# Redesigning a minibinder for an AraC family regulator

The target was an AraC family transcriptional regulator from a Calditrichota bacterium.

Target sequence: MENQVDLKRLLQLINDQKNLDTNLNLDEGCTIFAQDQAPLIKVINYFLNYLSVLTDKTMEISLDLLGSSILMSMMAFTNKQDLPALSPNLKAALEVYHASYEVKHEPGQYIQIKITFSK

Starting binder sequence: NEEIQEIIFKLALSVAIEIVEEKIEERGRDKVKAEEIFEVIDEVAEVFKKKYPGYRINKIRIFEEVEEYLN

Backbone model:
Amino acid sequence: MENQVDLKRLLQLINDQKNLDTNLNLDEGCTIFAQDQAPLIKVINYFLNYLSVLTDKTMEISLDLLGSSILMSMMAFTNKQDLPALSPNLKAALEVYHASYEVKHEPGQYIQIKITFSK
Amino acid sequence: NEEIQEIIFKLALSVAIEIVEEKIEERGRDKVKAEEIFEVIDEVAEVFKKKYPGYRINKIRIFEEVEEYLN
């Protein structure tokens, strides 16, 4: 049995629980279906924790409903030249949700993590 | 409303580009950092939120398109 998961609500709840310094800009209608949302919560927590130790600035989080997909983006400004490795398990964990991620790092400027969910 | 939303986005993007280009003219490309570009976008977004209440200003999308324009 699959459940409807409202990604805007999920991000709001995770953000409130973690009490991180963030600005949220979250689109309506970003809904996915999943049998169990717990692994997704763990992946989102993982990325937020990863970013939070790299920056002392407010993080920017967006959620965008695109025609064929949903884009969740997390941006942190950092002066780090090199980044710690990300877990090798993330790709498989996100594939359960028909999702993939990519990392953009502008050394000394910012890091952006983008999660794309297929509709 | 989606067409109006996109028009507002493009207007905000245009304003952000103009301001960033002025900073680049004054100081050089390498002296205008990504965080400063985002600060410009924050300011533009606040103006547009007041002028067009009810429309979302996607700051990260603006930032991405400003960078694409500059590179």

All structures and binding effects here were computed, and none was measured experimentally.

## The binder's loops and third helix

Grafting p.Lys33Arg onto the starting design, the first reference for comparison, left its predicted grip on the target about the same. In a binder loop, Lys33 had rested against the target's Gln109. Arginine kept that contact and added hydrogen bonds to the target's Asn79 and Gly108 backbone. Those bonds brought no evident benefit, and the mutation was not kept.

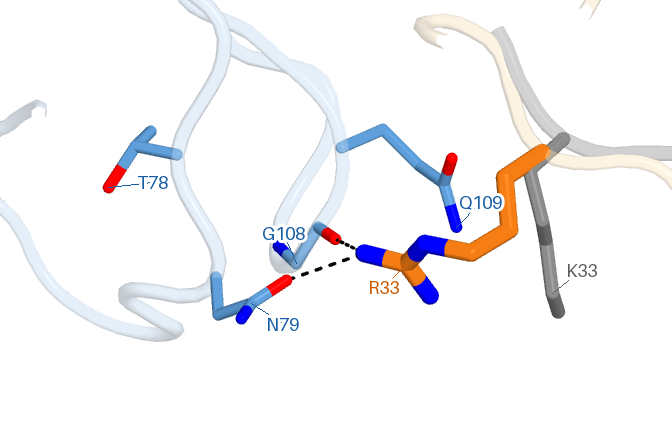
Binder mutation p.Lys33Arg, with the old side chain in gray, the new one in orange, and target residues Asn79, Gly108 and Gln109 in blue. Only one of the repeated predictions is pictured each time, with dashes for its possible hydrogen bonds; the text follows the consensus of the predictions, so the two can differ.

The mutation p.Glu67Gly left the binder's modelled hold much as it was. Glu67, on helix 3, gave up a salt bridge to the target's Lys104, plus a hydrogen bond and packing with its Tyr110, while binder Phe63 gained contact with target Phe77. The glutamate appeared dispensable, but the reference stayed unchanged.

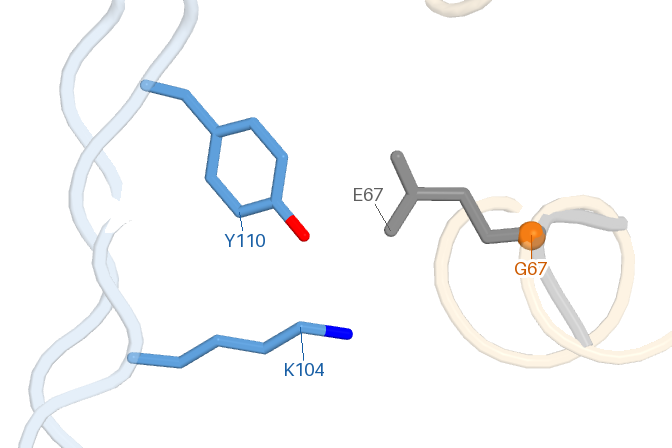
The p.Glu67Gly site beside target Lys104 and Tyr110.

In this binder, p.Arg56Asn + p.Glu67Asp reduced predicted binding. Loop residue Arg56 had formed salt bridges with the target's Asp27 and Asp64 and hydrogen bonds with its Asn25 and Leu63. The variant could not be placed reliably on the target. Since position 67 had tolerated glycine, losing the arginine was the likelier cause, though neither mutation was tried alone.

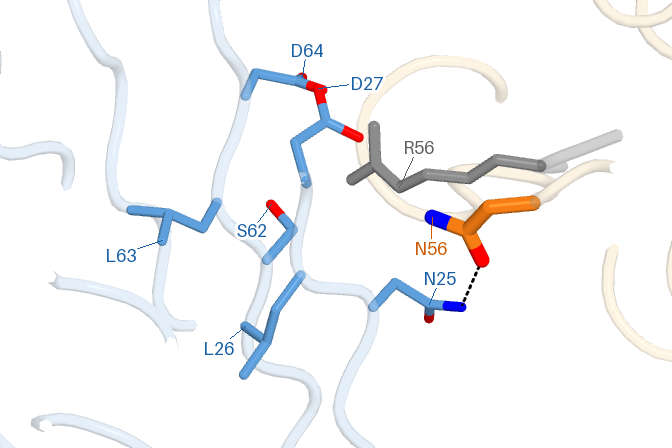
Binder p.Arg56Asn among target Asn25, Asp27, Leu63 and Asp64.

The computed effect of p.Glu64Ser on binding was unfavorable. From helix 3, Glu64 had hydrogen-bonded to target Gln112 and paired with the positive charge of target Lys114. Serine is uncharged and may have been too short to reach either, although the variant's position was too uncertain to confirm this.

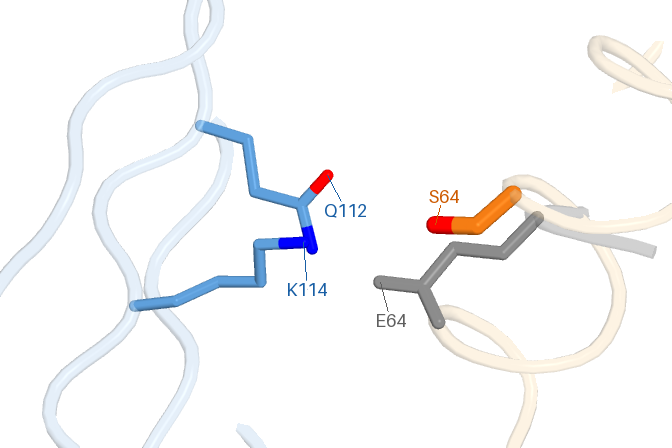
The p.Glu64Ser site with target Gln112 and Lys114.

With p.Lys33Ile + p.Ala34Thr + p.Arg56Gln applied, binding was expected to weaken greatly. Binder Lys33 and Ala34 had both touched target Gln109, and no dependable binding arrangement emerged once they and Arg56 were replaced. Neutral glutamine could not have reproduced the arginine's salt bridges, but any of the three mutations may have contributed.

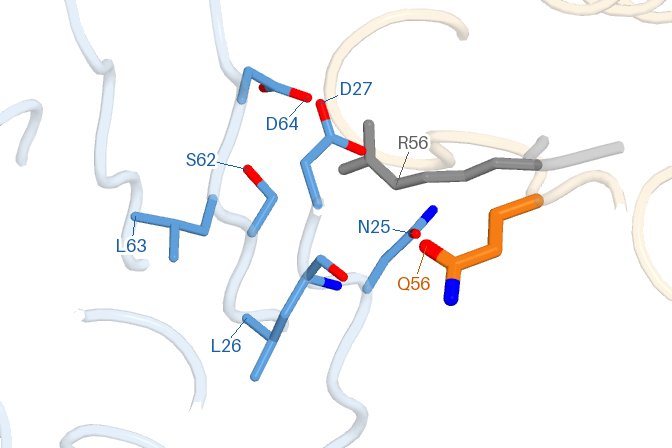
Binder p.Arg56Gln near target Asn25, Asp27 and Asp64.

Introducing p.Glu64His into the reference left its predicted grip essentially unchanged. Histidine lost the salt bridge to target Lys114 but still hydrogen-bonded to target Gln112, and its ring lay against the target's Lys104, Tyr110 and Gln112. Set beside serine, this suggested that reach and hydrogen bonding could make up for the missing charge. Glu64 was retained.

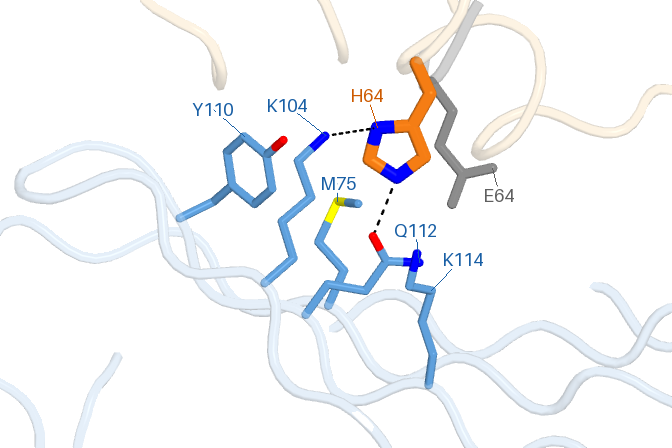
The p.Glu64His site with target Lys104, Tyr110, Gln112 and Lys114.

## Along the binder's helices

The pair p.Ala34Arg + p.Lys59Arg left the modelled hold far looser, with no trustworthy placement of the binder. Ala34, at the start of helix 2, had sat against the target's Gln109 and Tyr110, making a backbone hydrogen bond to Gln109. Lys59, on helix 3, had formed a salt bridge with target Glu60. Arginine preserved that positive charge, so crowding at position 34 was a plausible, unproven explanation.

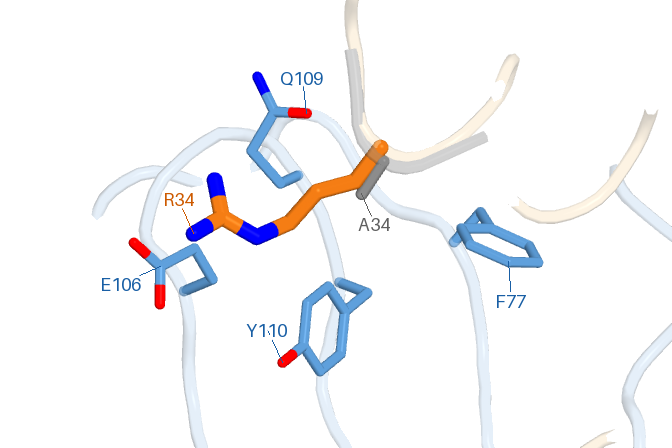
Binder p.Ala34Arg, laid onto the reference's pose, near target Phe77, Gln109 and Tyr110.

Together, p.Glu35Thr + p.Lys59Glu sharply reduced predicted binding. Binder Glu35 and Lys59 had made salt bridges with target Lys57 and Glu60, respectively. The new contacts could not be established, but an acid at position 59 might have been repelled by target Glu60. The share due to each mutation remained unknown.

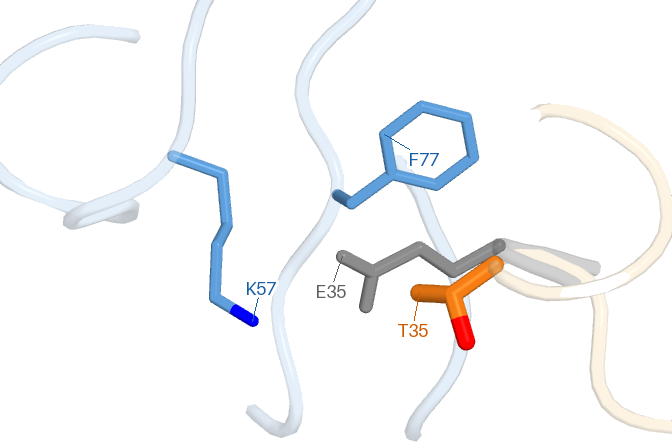
Binder p.Glu35Thr, overlaid on the reference's pose, beside target Lys57 and Phe77.

For p.Glu64Pro, the estimated effect on binding was strongly unfavorable, and the binder had no well-defined position. Proline could not supply the glutamate's bonds to target Gln112 and Lys114. It also lacks the backbone amide hydrogen that helices rely on, so distortion of helix 3 may explain why it fared worse than serine.

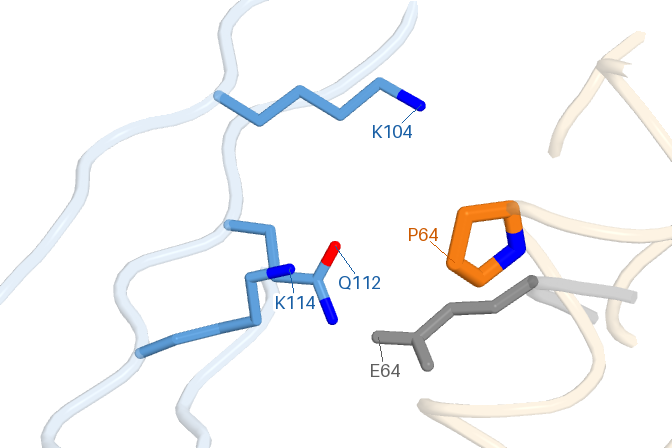
The p.Glu64Pro site near target Lys104, Gln112 and Lys114.

When p.Glu25Ala was applied, binding was expected to persist about unchanged. Neither residue at this helix 1 position made lasting contact with the target, which fit the outcome. The mutation was not carried forward.

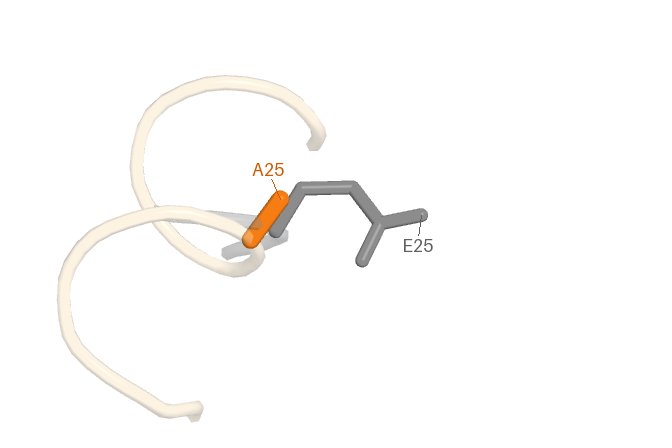
Binder p.Glu25Ala, with no target residue near enough to draw.

Grafting p.Glu2Lys + p.Glu46Val + p.Glu67Lys onto the reference improved its predicted grip. Reversing the charge at position 67 traded contacts with the target's Lys104 and Tyr110 for a salt bridge with its Glu106. Lys2, on helix 1, newly grazed target Leu65, while position 46, on helix 2, still had no steady partner. Binder Phe63 also gained packing against target Phe77. No single mutation could be credited, and all three entered the new reference.

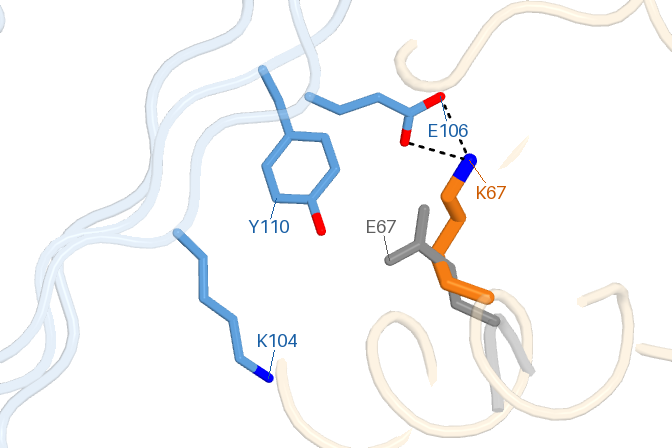
Binder p.Glu67Lys with target Lys104, Glu106 and Tyr110.

On its own, p.Glu35Leu left the modelled hold tighter. In the updated reference, Glu35 on helix 2 lay against the target's Lys57 and Phe77 without its earlier salt bridge. Leucine touched the same residues, and its nonpolar side chain probably better suited an aromatic ring and the hydrocarbon stem of a lysine. This variant became the reference.

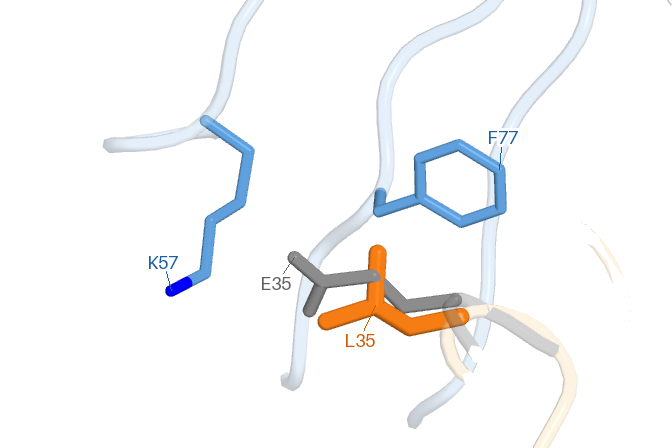
The p.Glu35Leu site beside target Lys57 and Phe77.

## Across the target's strands and neighboring loops

In this binder, p.Asn58Pro boosted predicted binding and was kept. Loop residue Asn58 had hydrogen-bonded to target Asp64, whereas proline only brushed the target's Asn25 and Asp64. Binder Lys59 also lost its salt bridge to target Glu60, but binder Arg61 settled against the target's Asp64 and Leu66. Proline's own contacts did not explain the gain; it may have stiffened the loop leading into helix 3 in a useful shape.

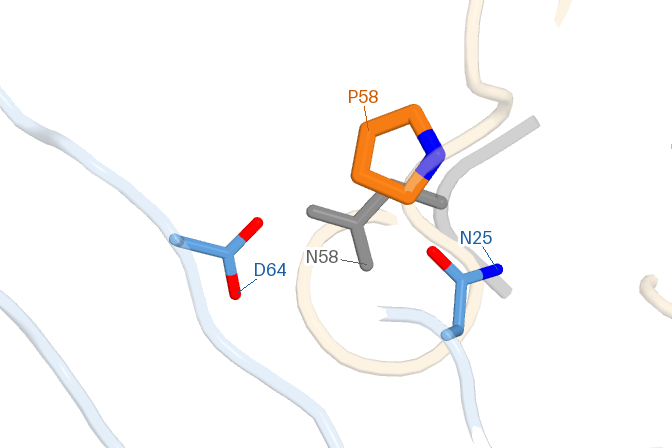
Binder p.Asn58Pro near target Asn25 and Asp64.

The computed effect of p.Pro58Phe + p.Ile60Ala + p.Arg61Phe was highly unfavorable. Ile60, on helix 3, had covered the target's Glu60, Ser62, Ser73 and Met75, while alanine scarcely reached Ser62. Phe58 only skimmed target Asp64, and Phe61 added target Leu71 to the arginine's former partners. Binder Arg56 lost some packing and its bond to the target's Leu63 backbone. A gap at position 60 and an altered loop were both plausible causes.

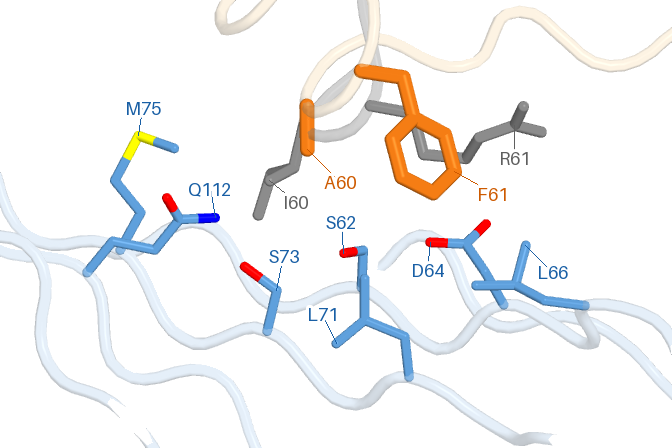
Binder p.Ile60Ala + p.Arg61Phe with target Ser62, Asp64, Leu66, Leu71, Ser73 and Met75.

Once p.Ala34Leu + p.Arg56Phe + p.Phe63His was applied, binding was expected to weaken severely, and the modelled complex was unreliable. The variant enlarged a small residue beside target Gln109 and removed the charge facing the target's Asp27 and Asp64. It also put a more polar ring where Phe63 had met the target's Met75, Phe77 and Tyr110. These possible costs could not be separated.

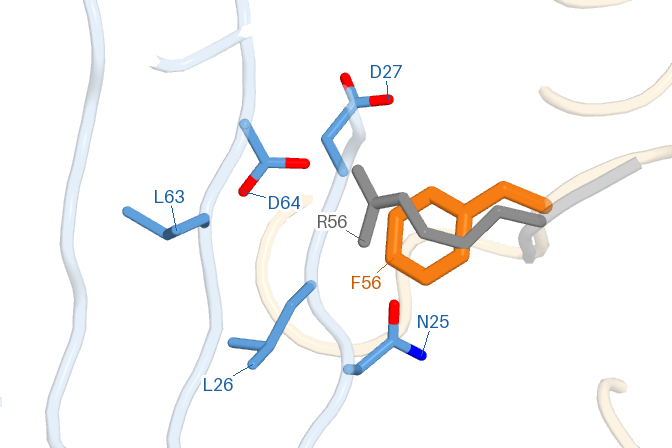
Binder p.Arg56Phe, superimposed on the reference's pose, among target Asn25, Asp27 and Asp64.

Adding p.Arg56Asn + p.Ile57Gln to the reference greatly loosened its predicted grip. Gln57 preserved the loop's backbone hydrogen bond to target Asn25, but Asn56 sustained none of the arginine's contacts. Binder Ile60 and Arg61 lost some packing too. This pointed toward position 56, where asparagine lacked both length and charge, without ruling out a cost from Gln57.

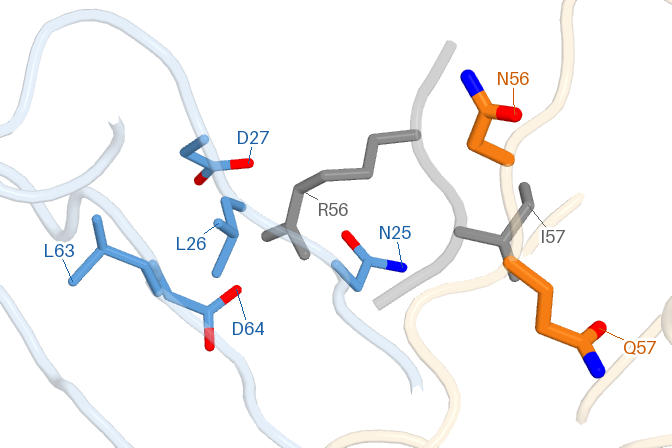
Binder p.Arg56Asn + p.Ile57Gln near target Asn25, Asp27, Leu63 and Asp64.

The mutation p.Ile60Met left the modelled hold roughly as it was. Methionine covered the same target residues as isoleucine, although binder Leu35 lost contact with target Lys57, and binder Phe63 with target Phe77. Another sizeable nonpolar side chain seemed to serve about equally well, and Ile60 stayed.

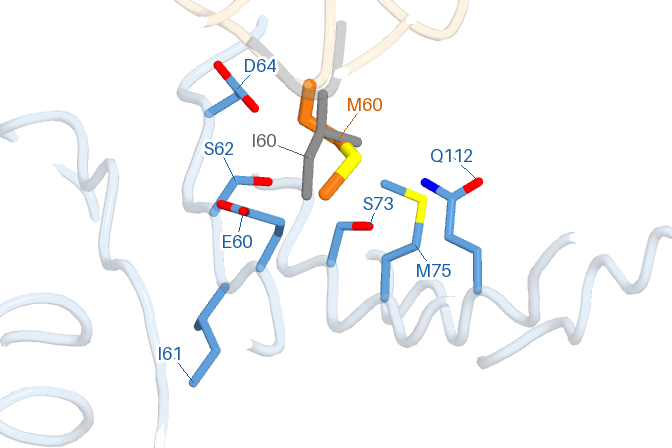
The p.Ile60Met site with target Glu60, Ser62, Ser73 and Met75.

In combination, p.Arg56Ile + p.Lys59Pro + p.Lys67Arg steeply reduced predicted binding. In place of the arginine's network, Ile56 made only glancing contact with target Asp27. Binder Ile57 lost its backbone bond to target Asn25, and binder Ile60 and Arg61 shed some packing. Pro59 pressed more closely on target Asn25, while Arg67 kept the salt bridge to target Glu106 and added a hydrogen bond to target Gln109. Those gains apparently could not offset the losses around the loop.

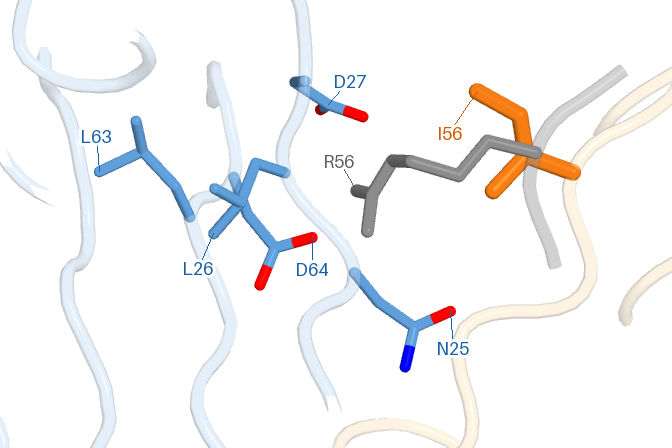
Binder p.Arg56Ile among target Asn25, Leu26, Asp27 and Asp64.

For p.Gln5Arg + p.Lys67Gly, the estimated effect on binding was favorable, and both were kept. On helix 1, Gln5 had made no steady contact, whereas Arg5 formed a salt bridge with target Asp27, already a partner of binder Arg56. Gly67 gave up the bridge to target Glu106. Glycine's earlier neutral result made Arg5 a plausible source of the gain, but it was never tried alone.

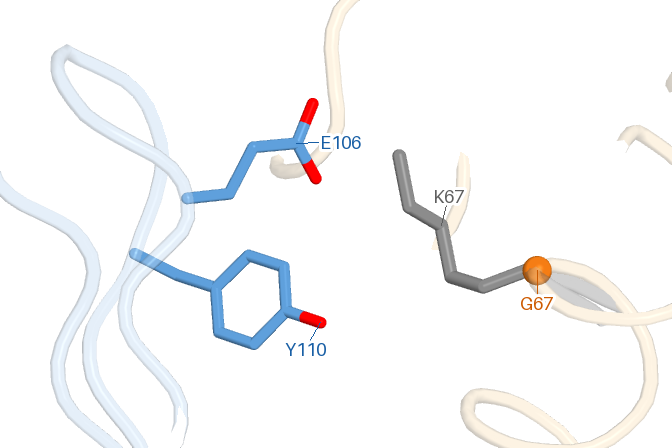
The p.Lys67Gly site beside target Glu106 and Tyr110.

## The whole interface

That last variant was the best overall, with far better predicted binding than the start and a confidently modelled interface. It carried p.Glu2Lys + p.Gln5Arg + p.Glu35Leu + p.Glu46Val + p.Asn58Pro + p.Glu67Gly.

Final binder sequence: NKEIREIIFKLALSVAIEIVEEKIEERGRDKVKALEIFEVIDEVAVVFKKKYPGYRIPKIRIFEEVGEYLN

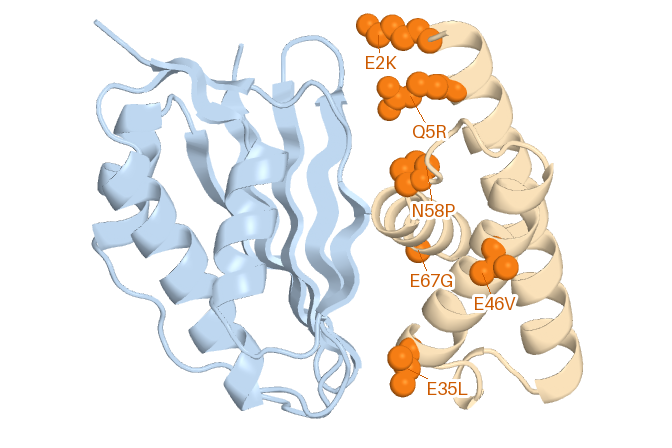
The final complex, with the target in pale blue, the binder in pale orange and side chains that differ from the start as orange spheres.

The predictions favored a binder that met the target's Asp27 and Asp64 with long, positively charged side chains. Binder Arg56 bridged both, supported by Arg5 at target Asp27 and by the Ile57 backbone at target Asn25. Every variant that replaced Arg56 fared worse, though each also carried other mutations. Nearby, proline was preferred to asparagine at binder position 58, with Arg61 lying against the target's Asp64 and Leu66.

Over the target's Met75, Phe77 and Tyr110, the favored designs offered nonpolar side chains: leucine at 35, isoleucine or methionine at 60, and phenylalanines at 63 and at 38, which was never varied. They kept a small alanine at 34 beside target Gln109. Binder position 64 did best with a polar side chain able to reach target Gln112, either glutamate or histidine, while position 67 needed no side chain at all.

The predictions argued directly against serine and especially proline at binder position 64. Less certainly, because the mutations came in groups, they argued against replacing Arg56, enlarging Ala34, shrinking Ile60, making position 63 more polar or placing an acid at position 59 opposite the target's Glu60.